# Minibinder design against a tail assembly chaperone protein

Target, a tail assembly chaperone protein or possibly one domain of it: MLYVDFCAGGRDYKLRLNTRNIVMLEKQIGCNPIAIFGDGDTLPTITSMVAILYASLQYFHHGIGLNEAYDIYDDYIGDGHSASDFIKVILEVYKVSGLLPADASTEEAEKN

Starting binder: GEEERAERIARELLEGDDLGEVFLGFLVEFRRLARRDLELAELVVRALQRIYRTEPFESPEAKEIMSKMIFFARRILRKERRRRAQ

Folding the sequences together gives this model.
């Protein structure tokens, strides 16, 4: 099973979105998860990024709540990472979860 | 001409050491470009695609980020085309 390894605060997590957690995330952020990039006039908020982390934790770490997800994000930043580092994590989670294609090298003929 | 200008813009949008910041900055700047000059923005995407297919990358991560930049650039172009058709 595909997932992203994520380390924060000396703890290891496995991140992946399934259909249920994508639906939950859509309700929480009010848009398609892909739309946080490129579909609006603003870049992702920290609220949206932690919502994505929370949803991505549920498949392997069902007992982790939203407040704990905020703590995990804070631990990640405290490890010396930036918000832009987490953007890269989000993009990889989207890829392994099937929300983004694995490769854009094919051709302009890909649907858009 | 316009294709050389588009290639220069494509390379300027790719500048930077932090791939996450490059990605986010690209989205902001490309959206502004598409709003101002849709035809030039379309040429920039073609330049990005050529660079992606033909040039070496410093890392698999850099290649992956560029793949996603192209994906989202196409979404931006589609939205701008729809806006102008209204």
């Amino acid at each position: 099973m595909l997932y992203v390894d994520f380390c924060a605060g000396g703890r290891d997590y496995k991140l992946r979105l399934n259909t249920r957690n994508i639906v939950m995330l859509e309700k929480q952020i009010g848009c398609n998860p892909i739309a946080i990039f490129g579909d609006g006039d603003t870049l992702p908020t920290i609220t949206s990024m932690v919502a994505i982390l929370y949803a991505s934790l549920q498949y392997f770490h069902h007992g982790i709540g939203l407040n704990e997800a905020y703590d995990i994000y804070d631990d990640y930043i405290g490890d010396g990472h930036s918000a832009s580092d987490f953007i890269k994590v989000i993009l990889e989670v989207y890829k392994v979860s099937g929300l983004l294609p694995a490769d854009a090298s094919t051709e302009e003929a890909e649907k858009n | 001409g316009e294709e050389e200008r588009a290639e220069r813009i494509a390379r300027e949008l790719l500048e930077g050491d932090d791939l996450g910041e490059v990605f986010l900055g690209f989205l902001v700047e490309f959206r502004r470009l598409a709003r101002r000059d849709l035809e030039l923005a379309e040429l920039v995407v073609r330049a990005l695609q050529r660079i992606y297919r033909t040039e070496p990358f410093e890392s698999p991560e850099a290649k992956e980020i560029m793949s996603k930049m192209i994906f989202f650039a196409r979404r931006i172009l589609r939205k701008e085309r729809r806006r102008r058709a209204q």

All structures and binding effects described here are computed predictions, not laboratory measurements.

## 1. Positions 20, 68, 76 and 79

Incorporating G to L at position 20, K to E at 68, I to V at 76 and K to L at 79 is predicted to reduce affinity sharply against the baseline (the best design so far, here the starting binder). The mutant has no reliable pose. In the baseline, binder G20 grazes target S84 and K88, while binder K68, I76 and K79 rest on target L100, G38 and D39 respectively. Crowding at 20 or charge reversal at 68 could be responsible, but the effects cannot be separated.

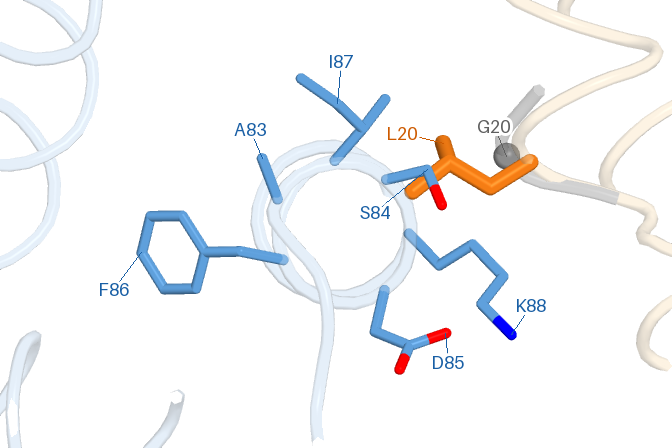
G to L at position 20, overlaid on the baseline pose near target S84 and K88, with the old side chain gray, the new one orange and target residues blue. In every panel, a dashed line is a polar contact in that particular model; the text counts only contacts that most of the models share.

## 2. Position 65

For the mutant with I to M at position 65, predicted affinity declines steeply. Binder I65, in helix 4, only brushes target K88 and L91, yet the longer, unbranched methionine leaves the complex without a dependable pose. Such light contacts do not explain the loss.

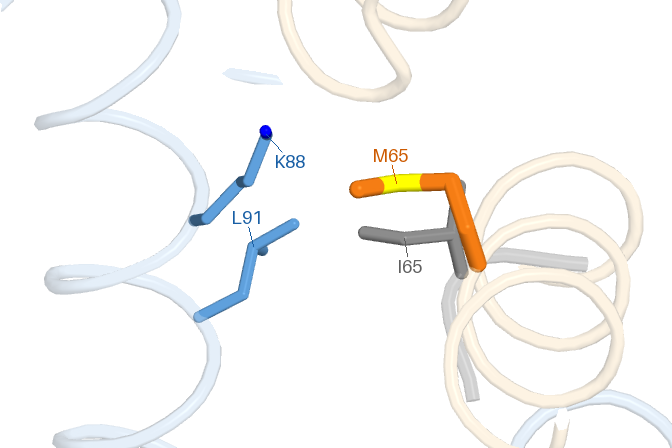
I to M at position 65, beside target K88 and L91.

## 3. Positions 31, 64, 74 and 82

Here R to K at position 31, E to K at 64, R to N at 74 and R to A at 82 greatly lower predicted binding, and no trustworthy pose emerges. In the baseline, binder R31 and R74 hydrogen bond to the backbone of target G40 and E107 respectively, while binder R82 makes no stable contact. Binder E64 forms a salt bridge with target K95, which a lysine would plausibly turn into repulsion, though no substitution is isolated.

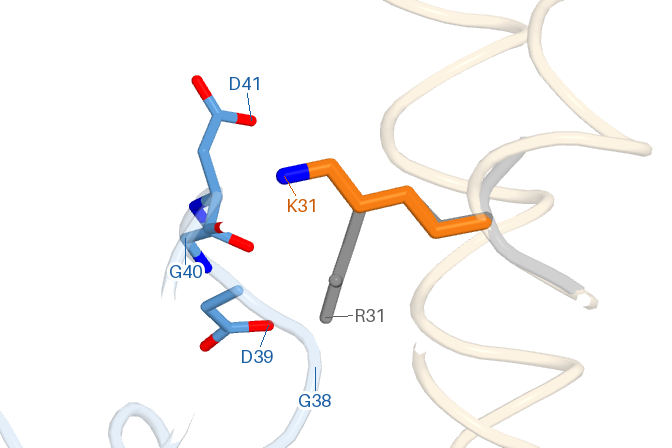
R to K at position 31, overlaid on the baseline pose near target G38 to D41.

## 4. Position 65

The mutant with I to N at position 65 is expected to bind far more weakly than the baseline. The short, polar asparagine gives up isoleucine's light contact with target K88 and L91. Binder K68 now reaches target L91 but loses its hydrogen bond to the target P101 backbone, and the salt bridge from binder E61 to target K88 disappears. The substitution seems to unsettle its neighbors.

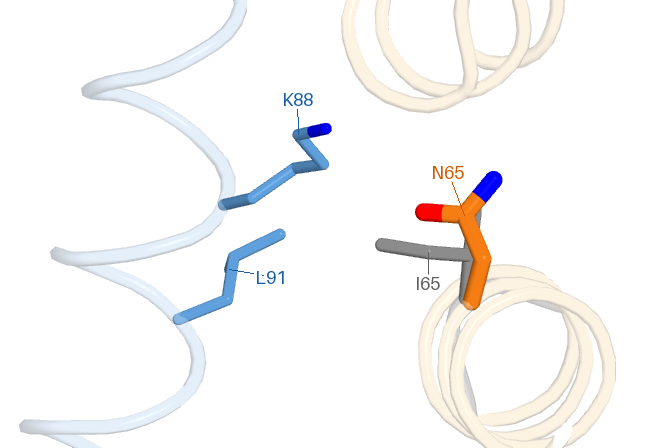
I to N at position 65, beside target K88 and L91.

## 5. Position 23

With F to R at position 23 in place, predicted binding falls heavily, and the binder cannot be placed reliably. Binder F23, in helix 2, sits against target F37, I87 and L91. Arginine probably brings a charge into this hydrophobic patch with nothing to compensate it.

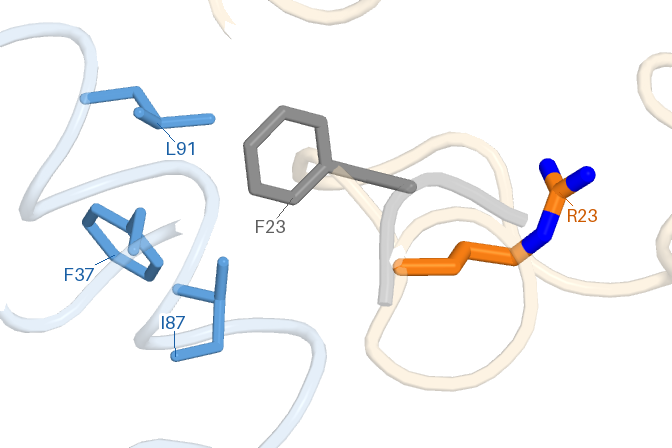
F to R at position 23, overlaid on the baseline pose near target F37, I87 and L91.

## 6. Positions 64 and 79

This mutant combines E to D at position 64 with K to L at 79. It is predicted to bind more strongly than the baseline, and replaces it. The shorter binder D64 no longer packs against target K95 but keeps the salt bridge, and remains near the like-charged target E92. Binder L79 lies against target D39, as the lysine did.

Elsewhere, binder R31 gains a salt bridge with target D41. Binder K68 loses its hydrogen bond to target P101, settles against target L91 and nears the positive target K95. Neither substitution can be credited alone.

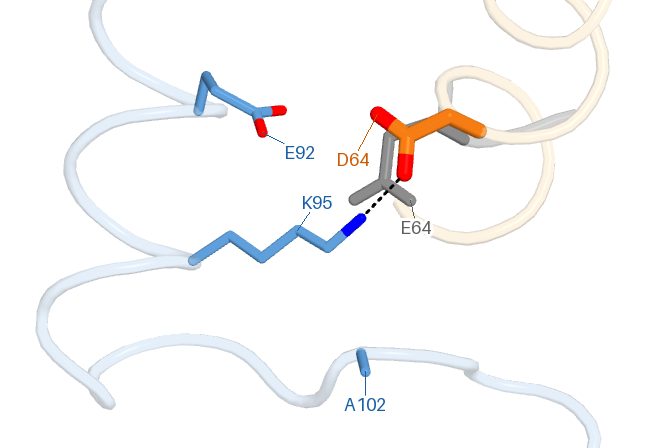
E to D at position 64, beside target E92 and K95.

## 7. Position 27

Incorporating L to F at position 27 is expected to reduce affinity greatly. Binder L27 contacts target F37, and phenylalanine extends this to target G38. Binder L24, I70 and F71 also gain contacts, with target S84, S105 and A104 respectively. These additions do not explain the decline, although the bulkier ring may shift how helix 2 sits.

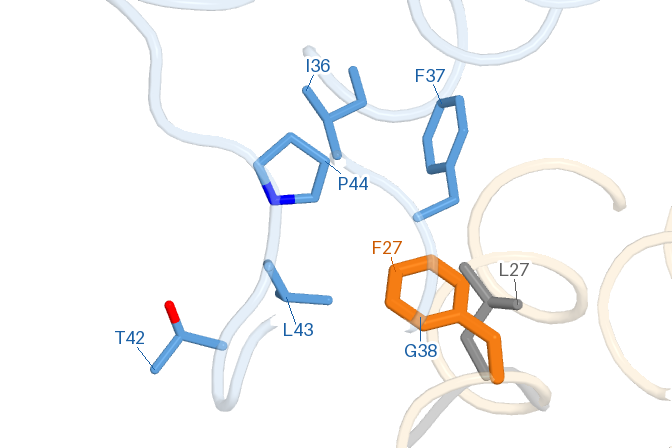
L to F at position 27, near target F37, G38 and L43.

## 8. Positions 23 and 79

For the mutant with F to L at position 23 and L to V at 79, computed affinity declines sharply. Binder L23 loses target F37 and only skims target I87 and L91, while binder V79 hardly reaches target D39. Binder F72 also leaves target I34 and L100, and the salt bridge from binder R31 to target D41 breaks. An underfilled hydrophobic patch is a likely cause, but the valine may contribute.

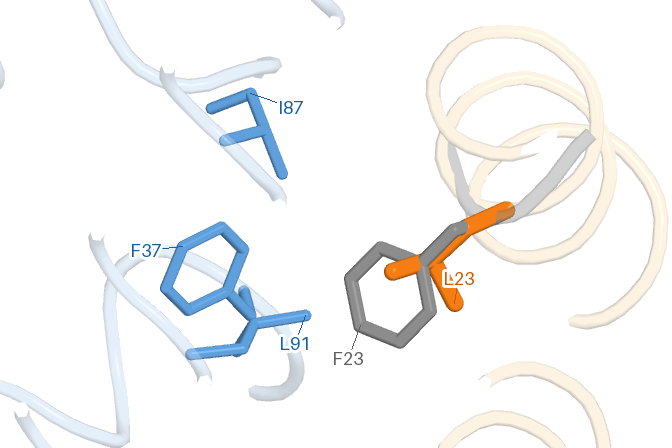
F to L at position 23, beside target F37, I87 and L91.

## 9. Positions 31, 64, 72 and 81

Here R to K at position 31, D to V at 64, F to Y at 72 and R to N at 81 lower predicted binding drastically, leaving no credible pose. Valine cannot keep the salt bridge to target K95, and lysine may not reproduce arginine's hydrogen bonds to the target G38 and G40 backbone. Tyrosine adds a hydroxyl where binder F72 meets the nonpolar target I34, F37 and L100. Binder R81 has no lasting target contact. The cause remains unresolved.

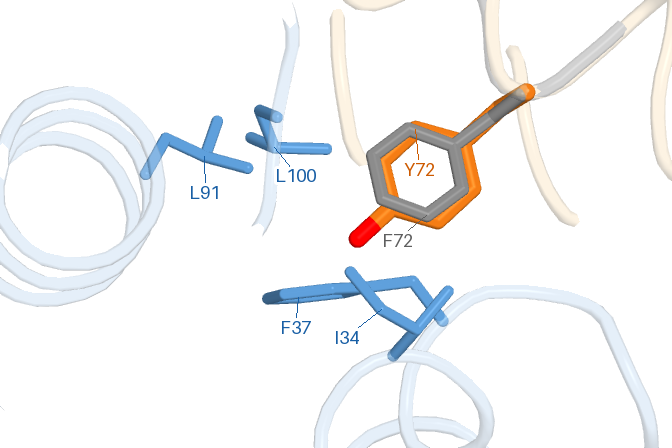
F to Y at position 72, overlaid on the baseline pose near target I34, F37, L91 and L100.

## 10. Position 68

The mutant with K to F at position 68 is predicted to show stronger binding than the baseline, and takes its place. Binder K68 lies against target L91, K95 and L100, with its charge close to that of K95. Phenylalanine keeps the same partners, probably suiting the leucines better while removing the repulsion. The gain comes even though binder R31 loses its salt bridge to target D41 and binder I76 leaves target G38.

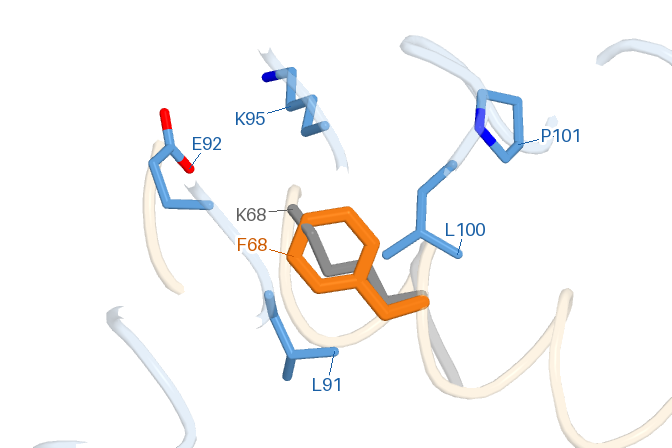
K to F at position 68, among target L91, K95 and L100.

## 11. Position 70

With I to L at position 70 in place, predicted binding stays level, so the baseline is kept. Binder I70 rests on target A104, which leucine only grazes, and binder R74 stops packing against target E107. These contacts with the target's C-terminal loop appear to contribute little.

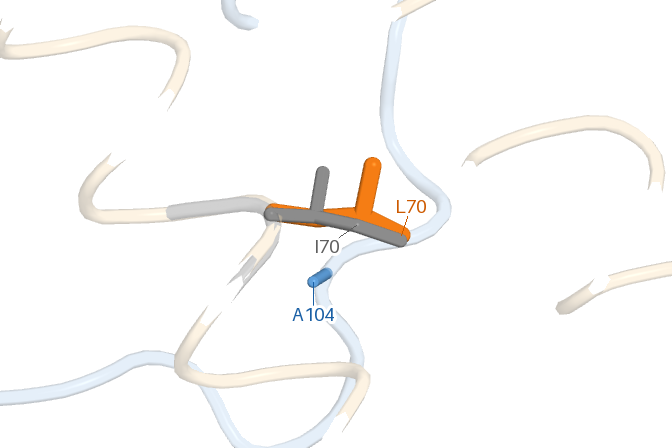
I to L at position 70, beside target A104.

## 12. Positions 24, 53, 61 and 67

This mutant carries L to N at position 24, R to L at 53, E to V at 61 and S to R at 67. It is predicted to bind much more weakly than the baseline. Binder N24 keeps target L43 but loses target S84 and I87, and binder V61 forfeits the salt bridge to target K88. Binder position 53 stays out of contact.

Binder R67 trades serine's hydrogen bond to the target A104 backbone for one to target P101 and lies along target P101 to D103, but brings a positive charge near target K95. Lost hydrophobic packing and added repulsion are both plausible causes.

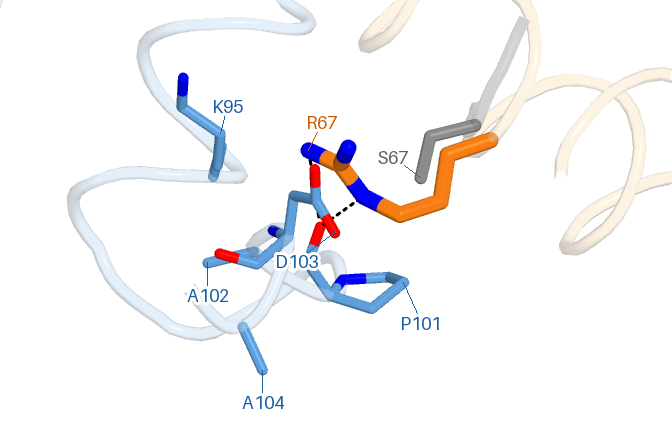
S to R at position 67, near target K95 and P101 to A104.

## 13. Position 74

Incorporating R to F at position 74 is not expected to alter affinity appreciably, and the baseline stays. Binder R74 lies against target E107, whereas phenylalanine just brushes target E108. Even beside this acidic stretch, the positive charge seems dispensable.

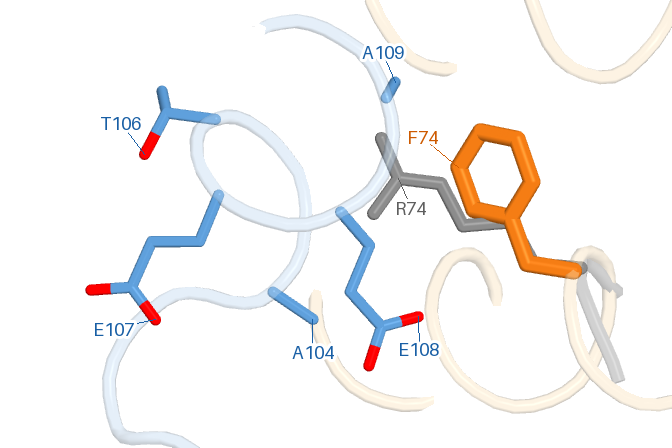
R to F at position 74, near target E107 and E108.

## 14. Position 65

For the mutant with I to M at position 65, predicted affinity holds steady, and the baseline is unchanged. Methionine turns isoleucine's glancing contact with target K88 and L91 into fuller packing, and binder F72 also reaches target L91. Loss of the salt bridge from binder E61 to target K88 may offset this. The same substitution fares far worse in mutant 2, which lacks binder D64, F68 and L79, so its effect appears to depend on context.

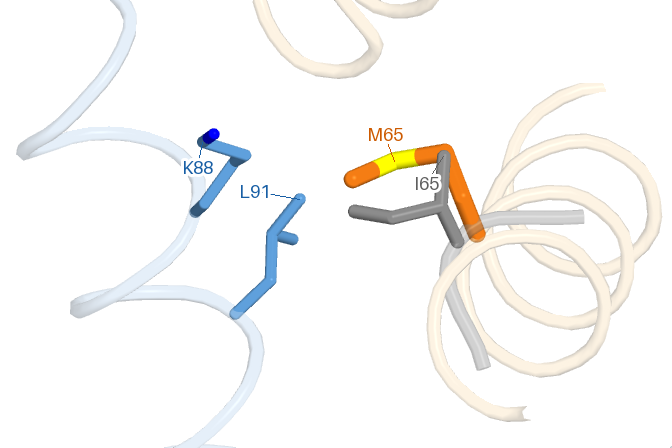
I to M at position 65, beside target K88 and L91.

## 15. Position 72

Here F to L at position 72 greatly lowers predicted binding. Binder F72 spans target I34, F37 and L100, but leucine retains only F37. Hydrophobicity alone seems insufficient, and the ring's size and shape are probably needed to bridge these residues.

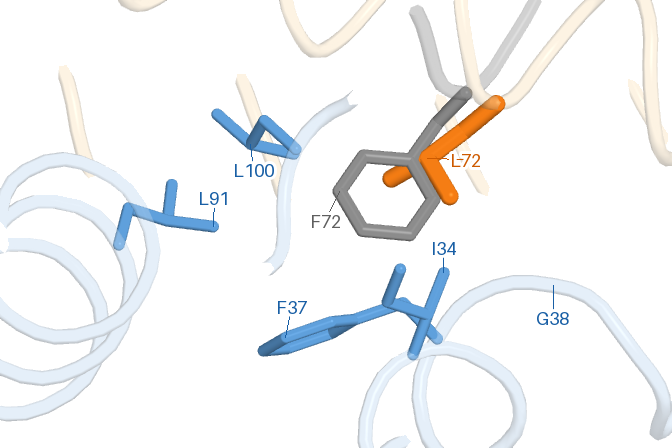
F to L at position 72, among target I34, F37 and L100.

## 16. Positions 23, 24, 27 and 70

The mutant with F to A at position 23, L to E at 24, L to Y at 27 and I to V at 70 is expected to bind far more weakly than the baseline. Its pose is undetermined. Alanine removes the ring lying on target F37, I87 and L91, glutamate puts a charge where leucine meets target L43 and I87, and tyrosine adds bulk beside target F37. Disruption of helix 2's hydrophobic face seems a likelier cause than the trimmed side chain beside target A104, though neither is isolated.

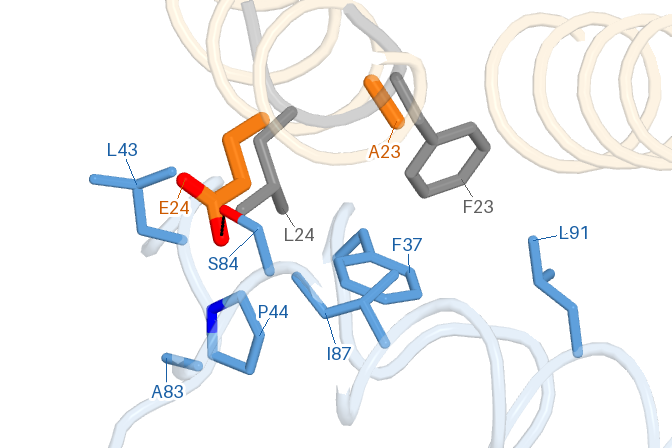
L to E at position 24 and F to A at 23, near target F37, L43, I87 and L91.

## 17. Positions 64, 65, 66 and 74

With D to E at position 64, I to M at 65, M to A at 66 and R to F at 74 in place, predicted binding rises, and this mutant becomes the baseline. Binder E64 keeps the salt bridge to target K95. Binder M65 packs against target K88 and L91, and binder F72 again gains L91 while the salt bridge from binder E61 is lost. Binder F74 leaves target E107 and skims target A104 and T106, and binder E21 now meets target S84. Binder position 66 has no stable target contact before or after.

M65 and F74 are each neutral alone on the previous baseline, so the gain may come from the other substitutions or from the combination.

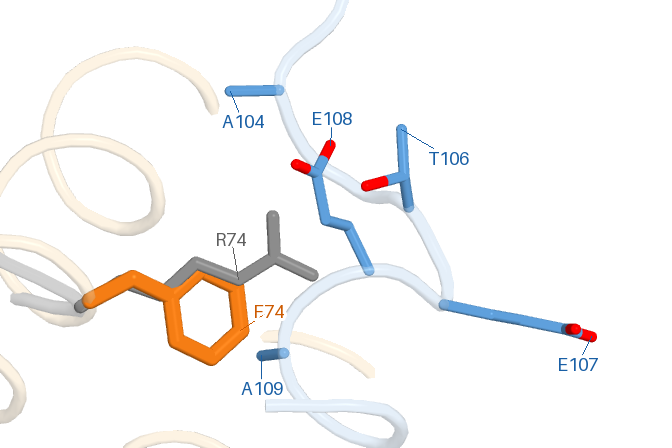
R to F at position 74, near target A104, T106 and E107.

## 18. Positions 64 and 74

This mutant pairs E to F at position 64 with F to M at 74. It is predicted to bind much more weakly than the baseline, which is kept. Binder F64 lies against target L91, E92 and K95 but cannot form the salt bridge, and binder M74 only grazes target E108. Binder E21 leaves target S84, and binder S67 loses its hydrogen bond to target A104. Since position 74 tolerates both arginine and phenylalanine, the missing acid at 64 is the likelier cause.

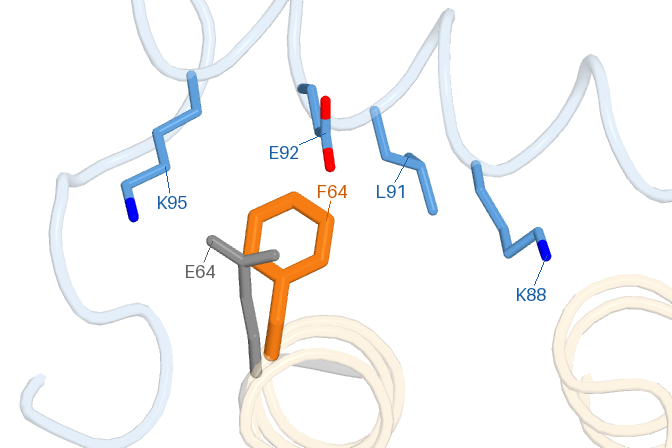
E to F at position 64, beside target L91, E92 and K95.

## What the predictions favor for this target

The best design overall is mutant 17: GEEERAERIARELLEGDDLGEVFLGFLVEFRRLARRDLELAELVVRALQRIYRTEPFESPEAKEMASFMIFFAFRILRLERRRRAQ

It differs from the start at M65, A66, F68, F74 and L79, and is predicted to bind far more strongly, with a confidently modelled interface.

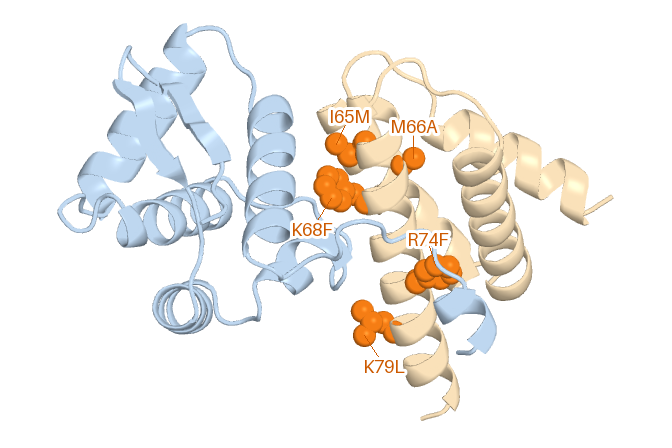
The final complex, with the target pale blue, the binder pale orange and side chains that differ from the start as orange spheres.

The predictions favor a closely fitted hydrophobic face built from binder helices 2 and 4. Binder F23 covers target F37, I87 and L91, and binder F72 spans target I34, F37, L91 and L100. Beside them, binder F68 is preferred over lysine against target L91, K95 and L100. Binder L24 and L27 complete the patch at target L43, I87 and F37, with leucine favored over an aromatic ring at 27.

Around this core, the favored designs keep an acid, D or E, at binder position 64 to pair with target K95. They also keep binder R31 and S67, which hydrogen bond to the target backbone, although these are never changed alone. Binder position 65 takes isoleucine or, depending on context, methionine, while positions 70 and 74 show some tolerance.

The predictions argue against charged or smaller side chains at binder positions 23 and 24, a smaller one at 72, asparagine at 65, positive charge near target K95, and giving up the salt bridge at 64 for extra packing.